The starting design is a nanobody with no reliably predicted way of sitting on its target, the sporulation protein SsgA. All structures and binding outcomes here come from computational prediction, not measurement.

Target sequence: MEATIEEEIDLRLVLSPDNGITVPARLRYRTDDPYAVHVSFHIHSDTPVHWTFARELLIEGVFRPCGQGDVRVWPTRHAAQPVVCLALSSPDGDALLETPTVTVSSWLERTLRAVPPGGEAGLLGIEEGLEALLSPES

Starting nanobody: QLQLVESGGGLVQAGGSMRLSCAASGTISNMYMGWHRQAPGKQRELVAKILRSITYYDDSVKGRFTISRDNTKNTVYLQMNSLKVEDTAVYYCAAQSDNSPDPEYWGQGTQVTVSS

Here is the predicted structure of the unmutated complex.
């Protein structure tokens, strides 16, 4: 079964310890790319910034600090509200983003209903086999 | 406040299976729920955690243990398969509101003993 699970959310882009702005973003997960999550948002242009990283990294980041290099995720609090922080580093710049824990965990729950942990490899194998058998010459 | 009561512990042979239950006195649907364990002479360590339907496992139990919850019964479970002697410990249920950095509520614990 092929599915796309997406949700539009608000991220808080942290500008300083006590200053941030709300940035609309889109979370996307596709069952034909089952190990990855996709995040897109706009900062200062009509061209969105896109990030792709492991779903498992985001899941672990709900519970503990994780990640290395370009993508780091950890749970924390902002104004007594639980949030998940996402630190993104690229040659084009760095971003520190926050979103309420309930928001990201609810979306992750939908992805886990579609593809449970450990089920990712089976989907790739089944879909590849079906594509080979069903490849139309049309 | 929220009270947690564990059950299901006991003696089991290595390689065997056991399911622990944790009954909560109130709604747990938006809380981090977890299982911790403490072996004799060791510090309490996290075994597994669940938030809504998202789960996290310590590496030592990954693939062998499964945490789950039934929000209609306010109950959390730990299914333990392929048990090893080193899994012997007192197992504690813990609850943590999503606005707290650490567990706030603990059960009394249930003993799990794995014999070779």
């Amino acid at each position: 079964m092929e599915a796309t699970i997406e949700e539009e959310i608000d991220l808080r882009l942290v500008l300083s310890p006590d200053n941030g702005i709300t940035v609309p973003a889109r979370l996307r997960y596709r069952t034909d790319d089952p190990y990855a999550v996709h995040v897109s948002f706009h900062i200062h242009s009509d061209t969105p910034v896109h990030w792709t990283f492991a779903r498992e990294l985001l899941i672990e980041g709900v519970f503990r600090p994780c990640g290395q290099g370009d993508v780091r995720v950890w749970p924390t609090r902002h104004a007594a509200q639980p949030v998940v922080c996402l630190a993104l580093s690229s040659p084009d710049g760095d971003a520190l983003l926050e979103t309420p824990t309930v928001t990201v965990s609810s979306w992750l729950e939908r992805t886990l209903r579609a593809v449970p942990p450990g089920g990712e490899a089976g989907l790739l194998g089944i879909e590849e086999g079906l594509e080979a058998l069903l490849s139309p010459e049309s | 406040q929220l009270q947690l009561v564990e059950s299901g512990g006991g003696l089991v042979q290595a390689g065997g299976s056991m399911r622990l239950s944790c009954a909560a006195s109130g709604t747990i649907s938006n809380m981090y729920m977890g299982w911790h364990r403490q072996a004799p002479g060791k510090q309490r360590e996290l075994v597994a955690k669940i938030l809504r339907s998202i789960t996290y496992y310590d590496d030592s139990v990954k693939g062998r243990f499964t945490i789950s919850r039934d929000n209609t019964k306010n109950t959390v479970y730990l299914q333990m398969n392929s048990l090893k002697v080193e899994d012997t410990a007192v197992y504690y249920c813990a609850a943590q509101s999503d606005n707290s950095p650490d567990p706030e509520y603990w059960g009394q614990g249930t003993q799990v003993t794995v014999s070779s």

Residues are numbered sequentially along each chain, not by an antibody scheme. Each substitution is made in the working design, the best binder so far.

## Design 1: I54T

Binder I54, in CDR2, has no dependable contacts. For predicted binding, is I54T an upgrade or a downgrade?

A downgrade. The pose stays uncertain, so contacts cannot explain why the smaller, more polar threonine fares worse.

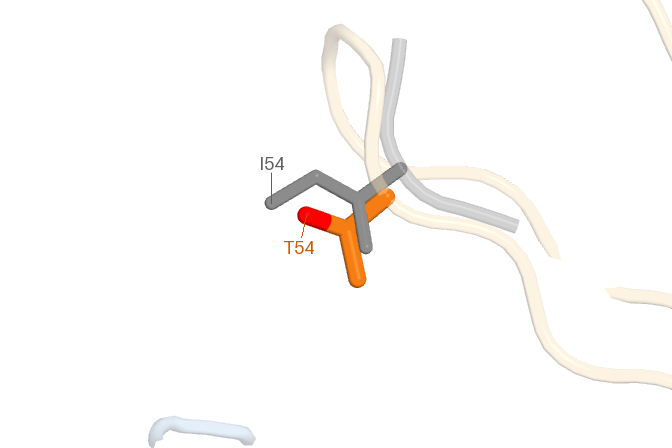
I54T is shown with the old binder laid onto the new pose, the old side chain gray and the new orange; target residues, blue elsewhere, are too distant to draw. Here and below, any dashes link polar atoms that lie close in one sampled model; the discussion ignores those that don't recur across predictions.

## Design 2: I54F

Could you say whether I54F, putting an aromatic ring at the same unplaced position, is a favourable change?

It is predicted to be unfavourable, and the binder still does not settle. Hydrophobicity alone appears insufficient here.

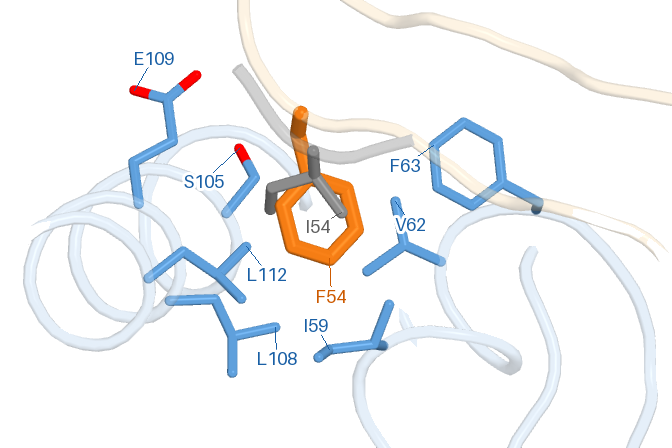
I54F is shown with target I59, V62, F63, S105, L108, E109 and L112.

## Design 3: I54D

If the working design acquires I54D, trading that isoleucine for a negative charge, which way does binding move?

Downward, most likely. No trustworthy pose emerges to show why.

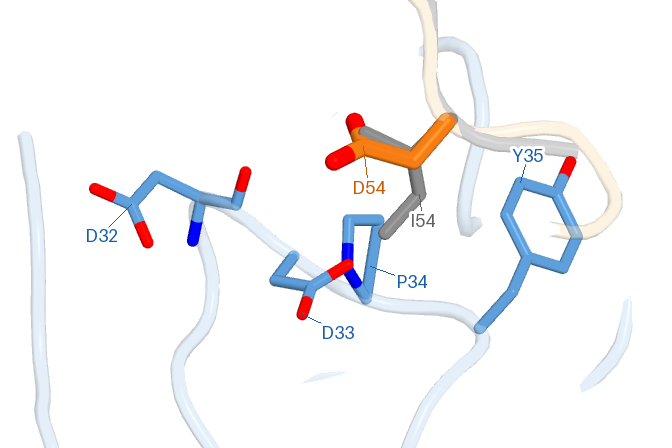
I54D is shown near target D32, D33, P34 and Y35, with the old binder laid onto the new pose.

## Design 4: L51S

Binder L51, in CDR2, also lacks established partners. True or false: L51S boosts predicted affinity.

False; it goes down. Losing hydrophobic surface may matter, but the placement remains too doubtful to tell.

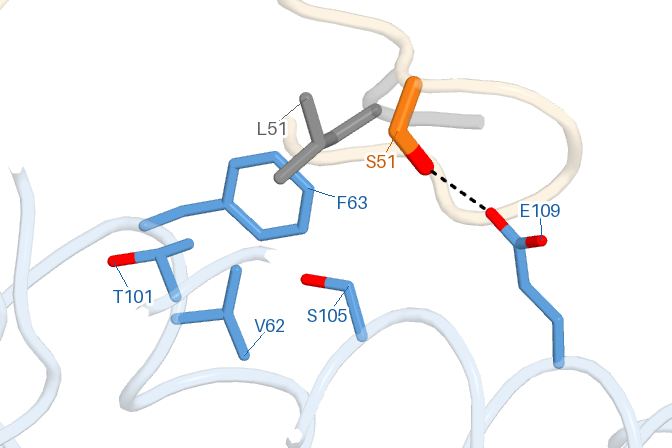
L51S is shown with target V62, F63, T101, S105 and E109.

## Design 5: S53K

S53K replaces a small CDR2 serine, its contacts unknown, with a long, positive lysine. Does the variant retain, exceed or fall short of the working design's binding?

It falls short in the prediction, again without a reliable pose. The starting sequence remains the working design.

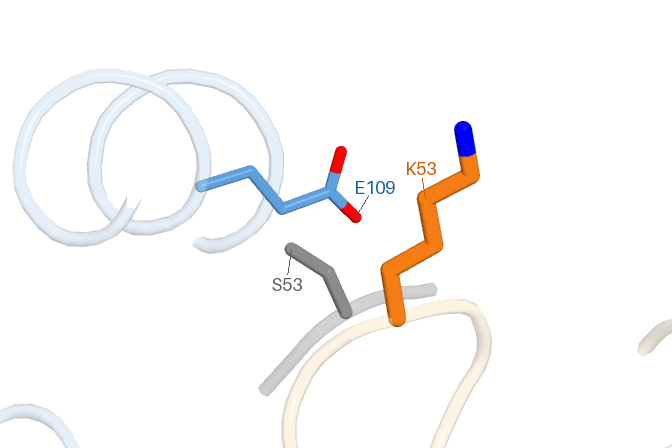
S53K is shown beside target E109.

## Design 6: N99W

Binder N99, in CDR3, has no assignable contacts. Is N99W an upgrade or a downgrade?

A predicted upgrade, and it is carried forward. The binder now adopts a defined pose, with W99 hydrogen-bonding to the backbone of target F63 and resting against target P75. The broad indole ring probably supplies an anchoring surface that asparagine lacks.

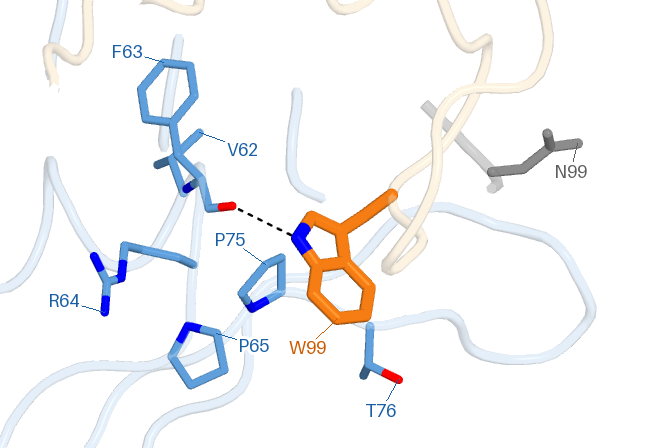
N99W is shown with target V62, F63, R64, P65, P75 and T76, with the old binder laid onto the new pose.

## Design 7: K49V

Binder K49, in CDR2, lies against target F63. Is K49V favourable for binding?

No, it is computed to be unfavourable, and the pose becomes uncertain. Lysine's long hydrocarbon stem may reach an aromatic ring that the shorter valine cannot.

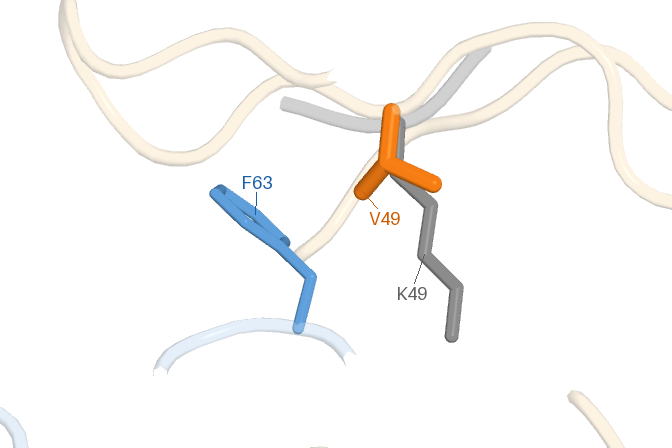
K49V is shown beside target F63.

## Design 8: D98E

Binder D98, in CDR3, forms a salt bridge with target R77 and touches target P82. With D98E, which way does predicted binding move?

Sharply downward, and the defined pose is lost. Glutamate keeps the charge but adds a methylene, suggesting that the salt bridge depends on reach and geometry too.

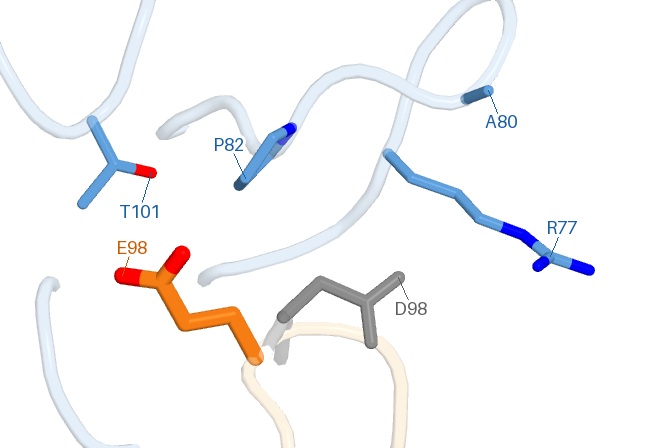
D98E is shown with target R77, A80, P82 and T101.

## Design 9: I54L

Binder I54 now sits against target helix residues F63, S105, L108, E109 and L112. True or false: I54L boosts affinity.

True; predicted affinity rises greatly, and L54 joins the working design. It gains target V62 and keeps the other contacts except L112, while binder W99 picks up target T76. The two side chains are isomers, so shape is the likely reason: branching farther from the backbone may fit better between the helices.

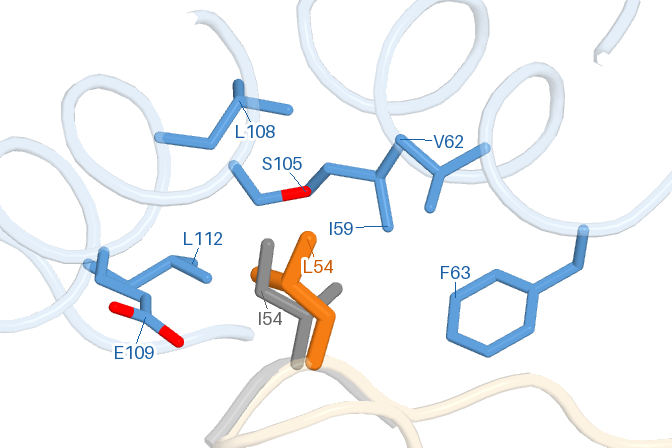
I54L is shown with target I59, V62, F63, S105, L108, E109 and L112.

## Design 10: L54T

Binder L54 nestles among target V62, F63, S105, L108 and E109. Does L54T retain, exceed or fall short of the working design's predicted binding?

It falls far short, with no dependable pose. Threonine is shorter, polar and branched near the backbone, probably a poor match for this largely hydrophobic patch.

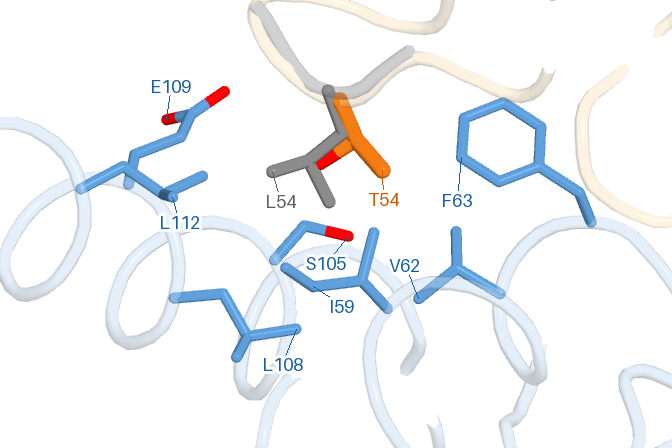
L54T is shown laid onto the earlier design's pose, with target I59, V62, F63, S105, L108, E109 and L112.

## Design 11: S53H

Binder S53 touches target E109 and hydrogen-bonds to it through both backbone and side chain. Is S53H an upgrade or a downgrade?

A modelled downgrade. H53 keeps the packing and backbone bond but loses the side-chain bond, although binder W99 gains target P82. Since lysine also fares worse, a small hydroxyl seems well suited to meeting this carboxylate.

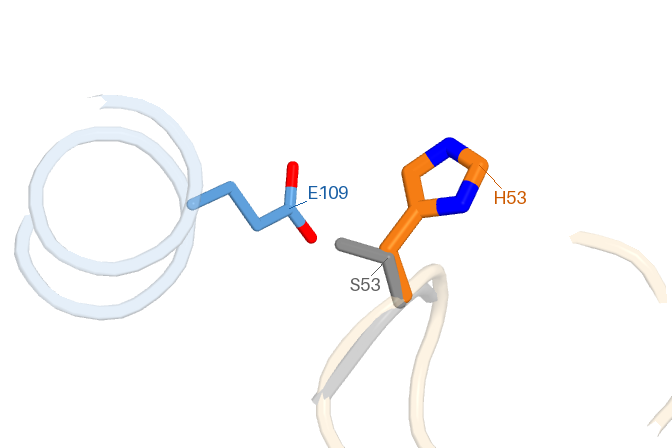
S53H is shown beside target E109.

## Design 12: L54Q

L54Q puts an amide where the binder's leucine meets target V62, F63 and L108. Would you call that favourable?

No, the prediction is strongly unfavourable, and the binder's placement becomes unclear. Glutamine has the reach, but burying its polar end is probably costly.

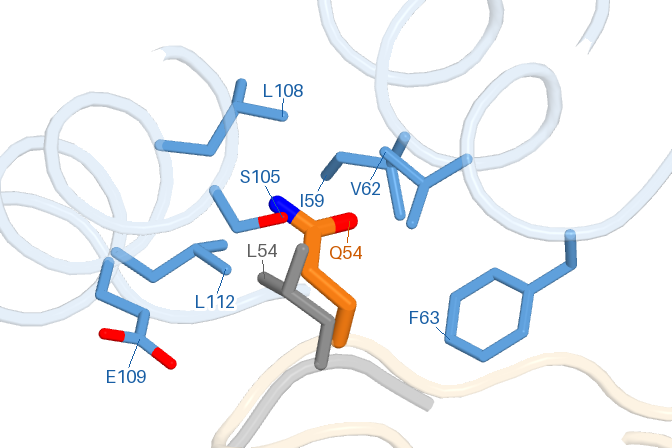
L54Q is shown laid onto the earlier design's pose, with target I59, V62, F63, S105, L108, E109 and L112.

## Design 13: L54N

Suppose that leucine, lodged between the same target helices, becomes the similarly shaped asparagine. Where does L54N move predicted binding?

Steeply downward, leaving no settled pose. A leucine-like outline apparently needs nonpolar chemistry as well.

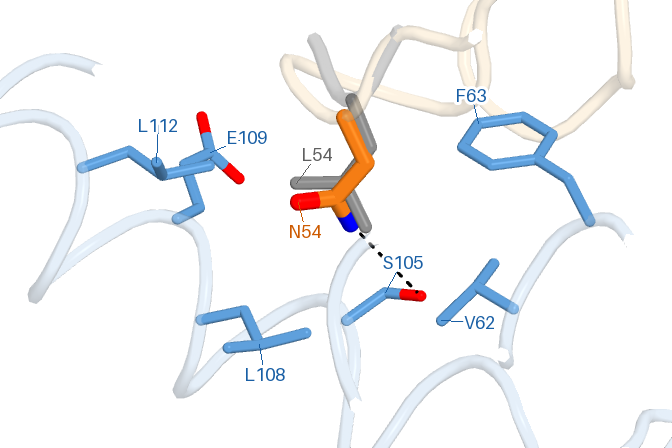
L54N is shown with target V62, F63, S105, L108, E109 and L112.

## Design 14: P101D

Binder P101, in CDR3, makes no consistent contact with the target. True or false: P101D raises affinity.

True, computed affinity goes up, and the substitution is kept. D101 has no lasting contact either, but binder R52 now meets target S105 and S106, and binder L54 reaches target I59. The effect looks indirect, perhaps because removing proline lets the loop, and so the whole binder, settle differently.

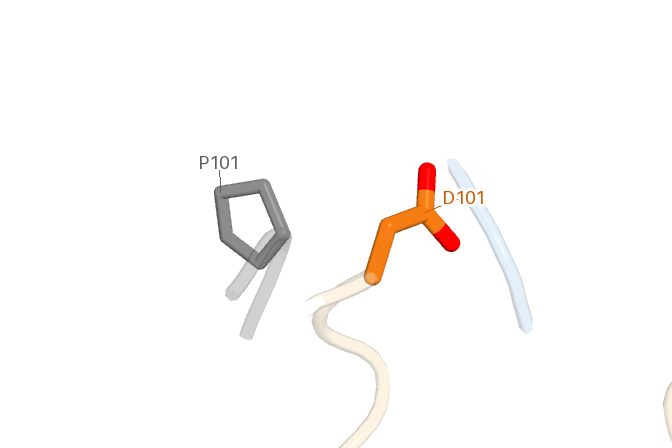
P101D is shown with no target residue near enough to draw.

## Design 15: W99Y

Binder W99 now spans target F63, P75, T76 and R77. Does W99Y retain, exceed or fall short of the working design's binding?

It is predicted to fall short. Tyrosine keeps only P75 and T76, and binder L54 loses target E109 and L112. The smaller ring probably covers too little of this surface.

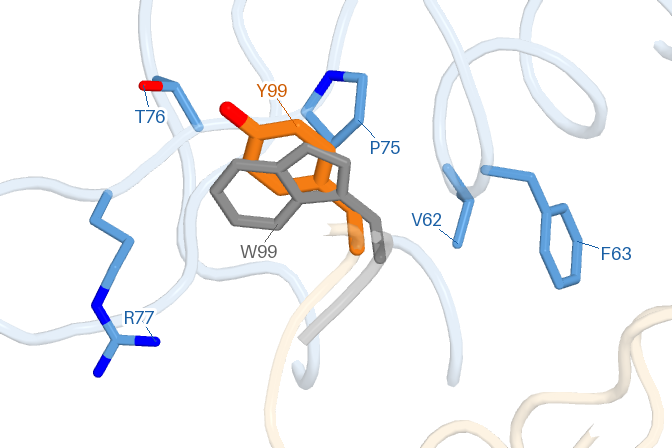
W99Y is shown with target V62, F63, P75, T76 and R77.

## Design 16: D98W

Binder D98 pairs with the positive charge of target R77. Is D98W an upgrade or a downgrade?

A large predicted downgrade, with no reliable pose. Tryptophan cannot form the salt bridge and, like glutamate, may be too large for the position.

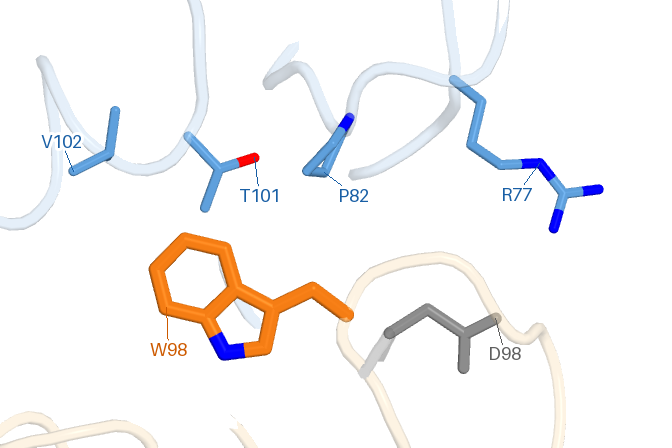
D98W is shown with target R77, P82, T101 and V102.

## Design 17: N30D

Binder N30, in CDR1, has no regular partner on the target. Is N30D favourable for predicted binding?

It is about neutral, and the working design keeps N30. Aspartate also makes no consistent contact, which probably explains why the added charge matters little.

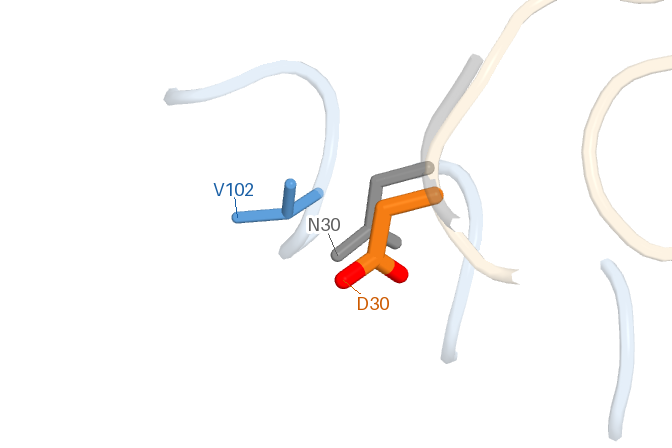
N30D is shown near target V102.

## Design 18: W99D

If W99D replaces the binder's ring lying across target F63, P75, T76 and R77 with a small acid, which way does binding move?

Far downward, the prediction says. D99 touches only F63 and P75. Binder D98 gains packing against target R77, but binder R52 loses target S105 and S106, and binder L54 loses target I59. Removing the broad CDR3 anchor seems to loosen CDR2 too.

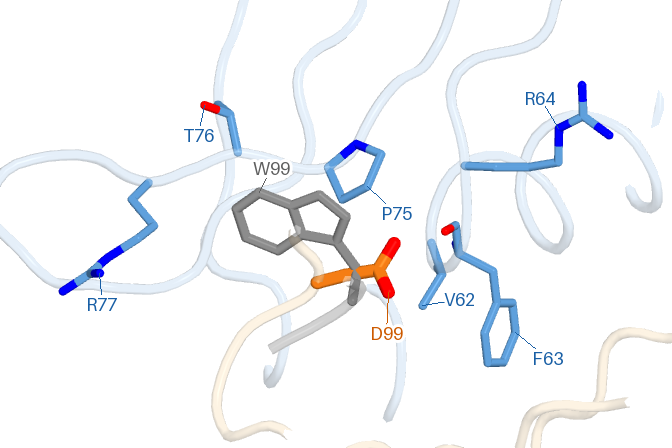
W99D is shown with target V62, F63, R64, P75, T76 and R77.

## The resulting design

The best design overall is design 14, carrying I54L, N99W and P101D. Its predicted binding is far better than the start's, and its interface is confidently modelled.

Final sequence: QLQLVESGGGLVQAGGSMRLSCAASGTISNMYMGWHRQAPGKQRELVAKILRSLTYYDDSVKGRFTISRDNTKNTVYLQMNSLKVEDTAVYYCAAQSDWSDDPEYWGQGTQVTVSS

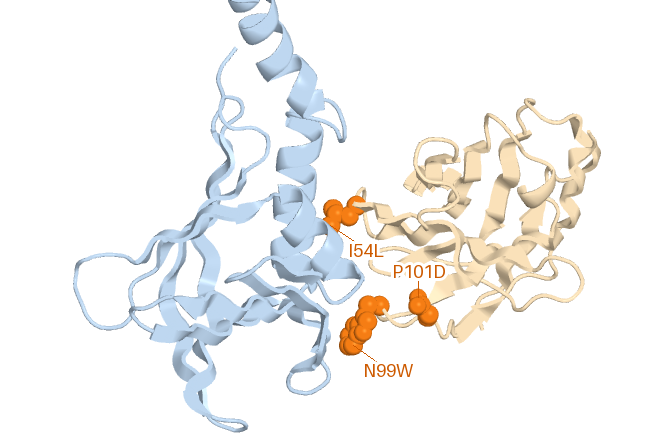
The whole final complex is shown with the target pale blue, the binder pale orange and side chains differing from the start as orange spheres.

The predictions favour a binder that surrounds target F63, here using binder Y32, K49, L51, L54, Y56 and W99. Binder Y32 also hydrogen-bonds to the backbone of target V62, and binder Y56 touches target E60 and R64, though neither tyrosine is varied.

In CDR2, they favour leucine at 54, against target I59, V62, F63, L108 and L112. Beside it, target E109 takes hydrogen bonds from binder S53 and a salt bridge from binder R52. In CDR3, they favour a short acid at 98 for target R77, a broad tryptophan at 99, and aspartate over proline at 101, apparently for indirect reasons.

The binder changes to avoid, by these predictions, are polar, aromatic or beta-branched residues at 54, shorter side chains at 49 and 51, bulkier ones at 53 and 98, and smaller ones at 99.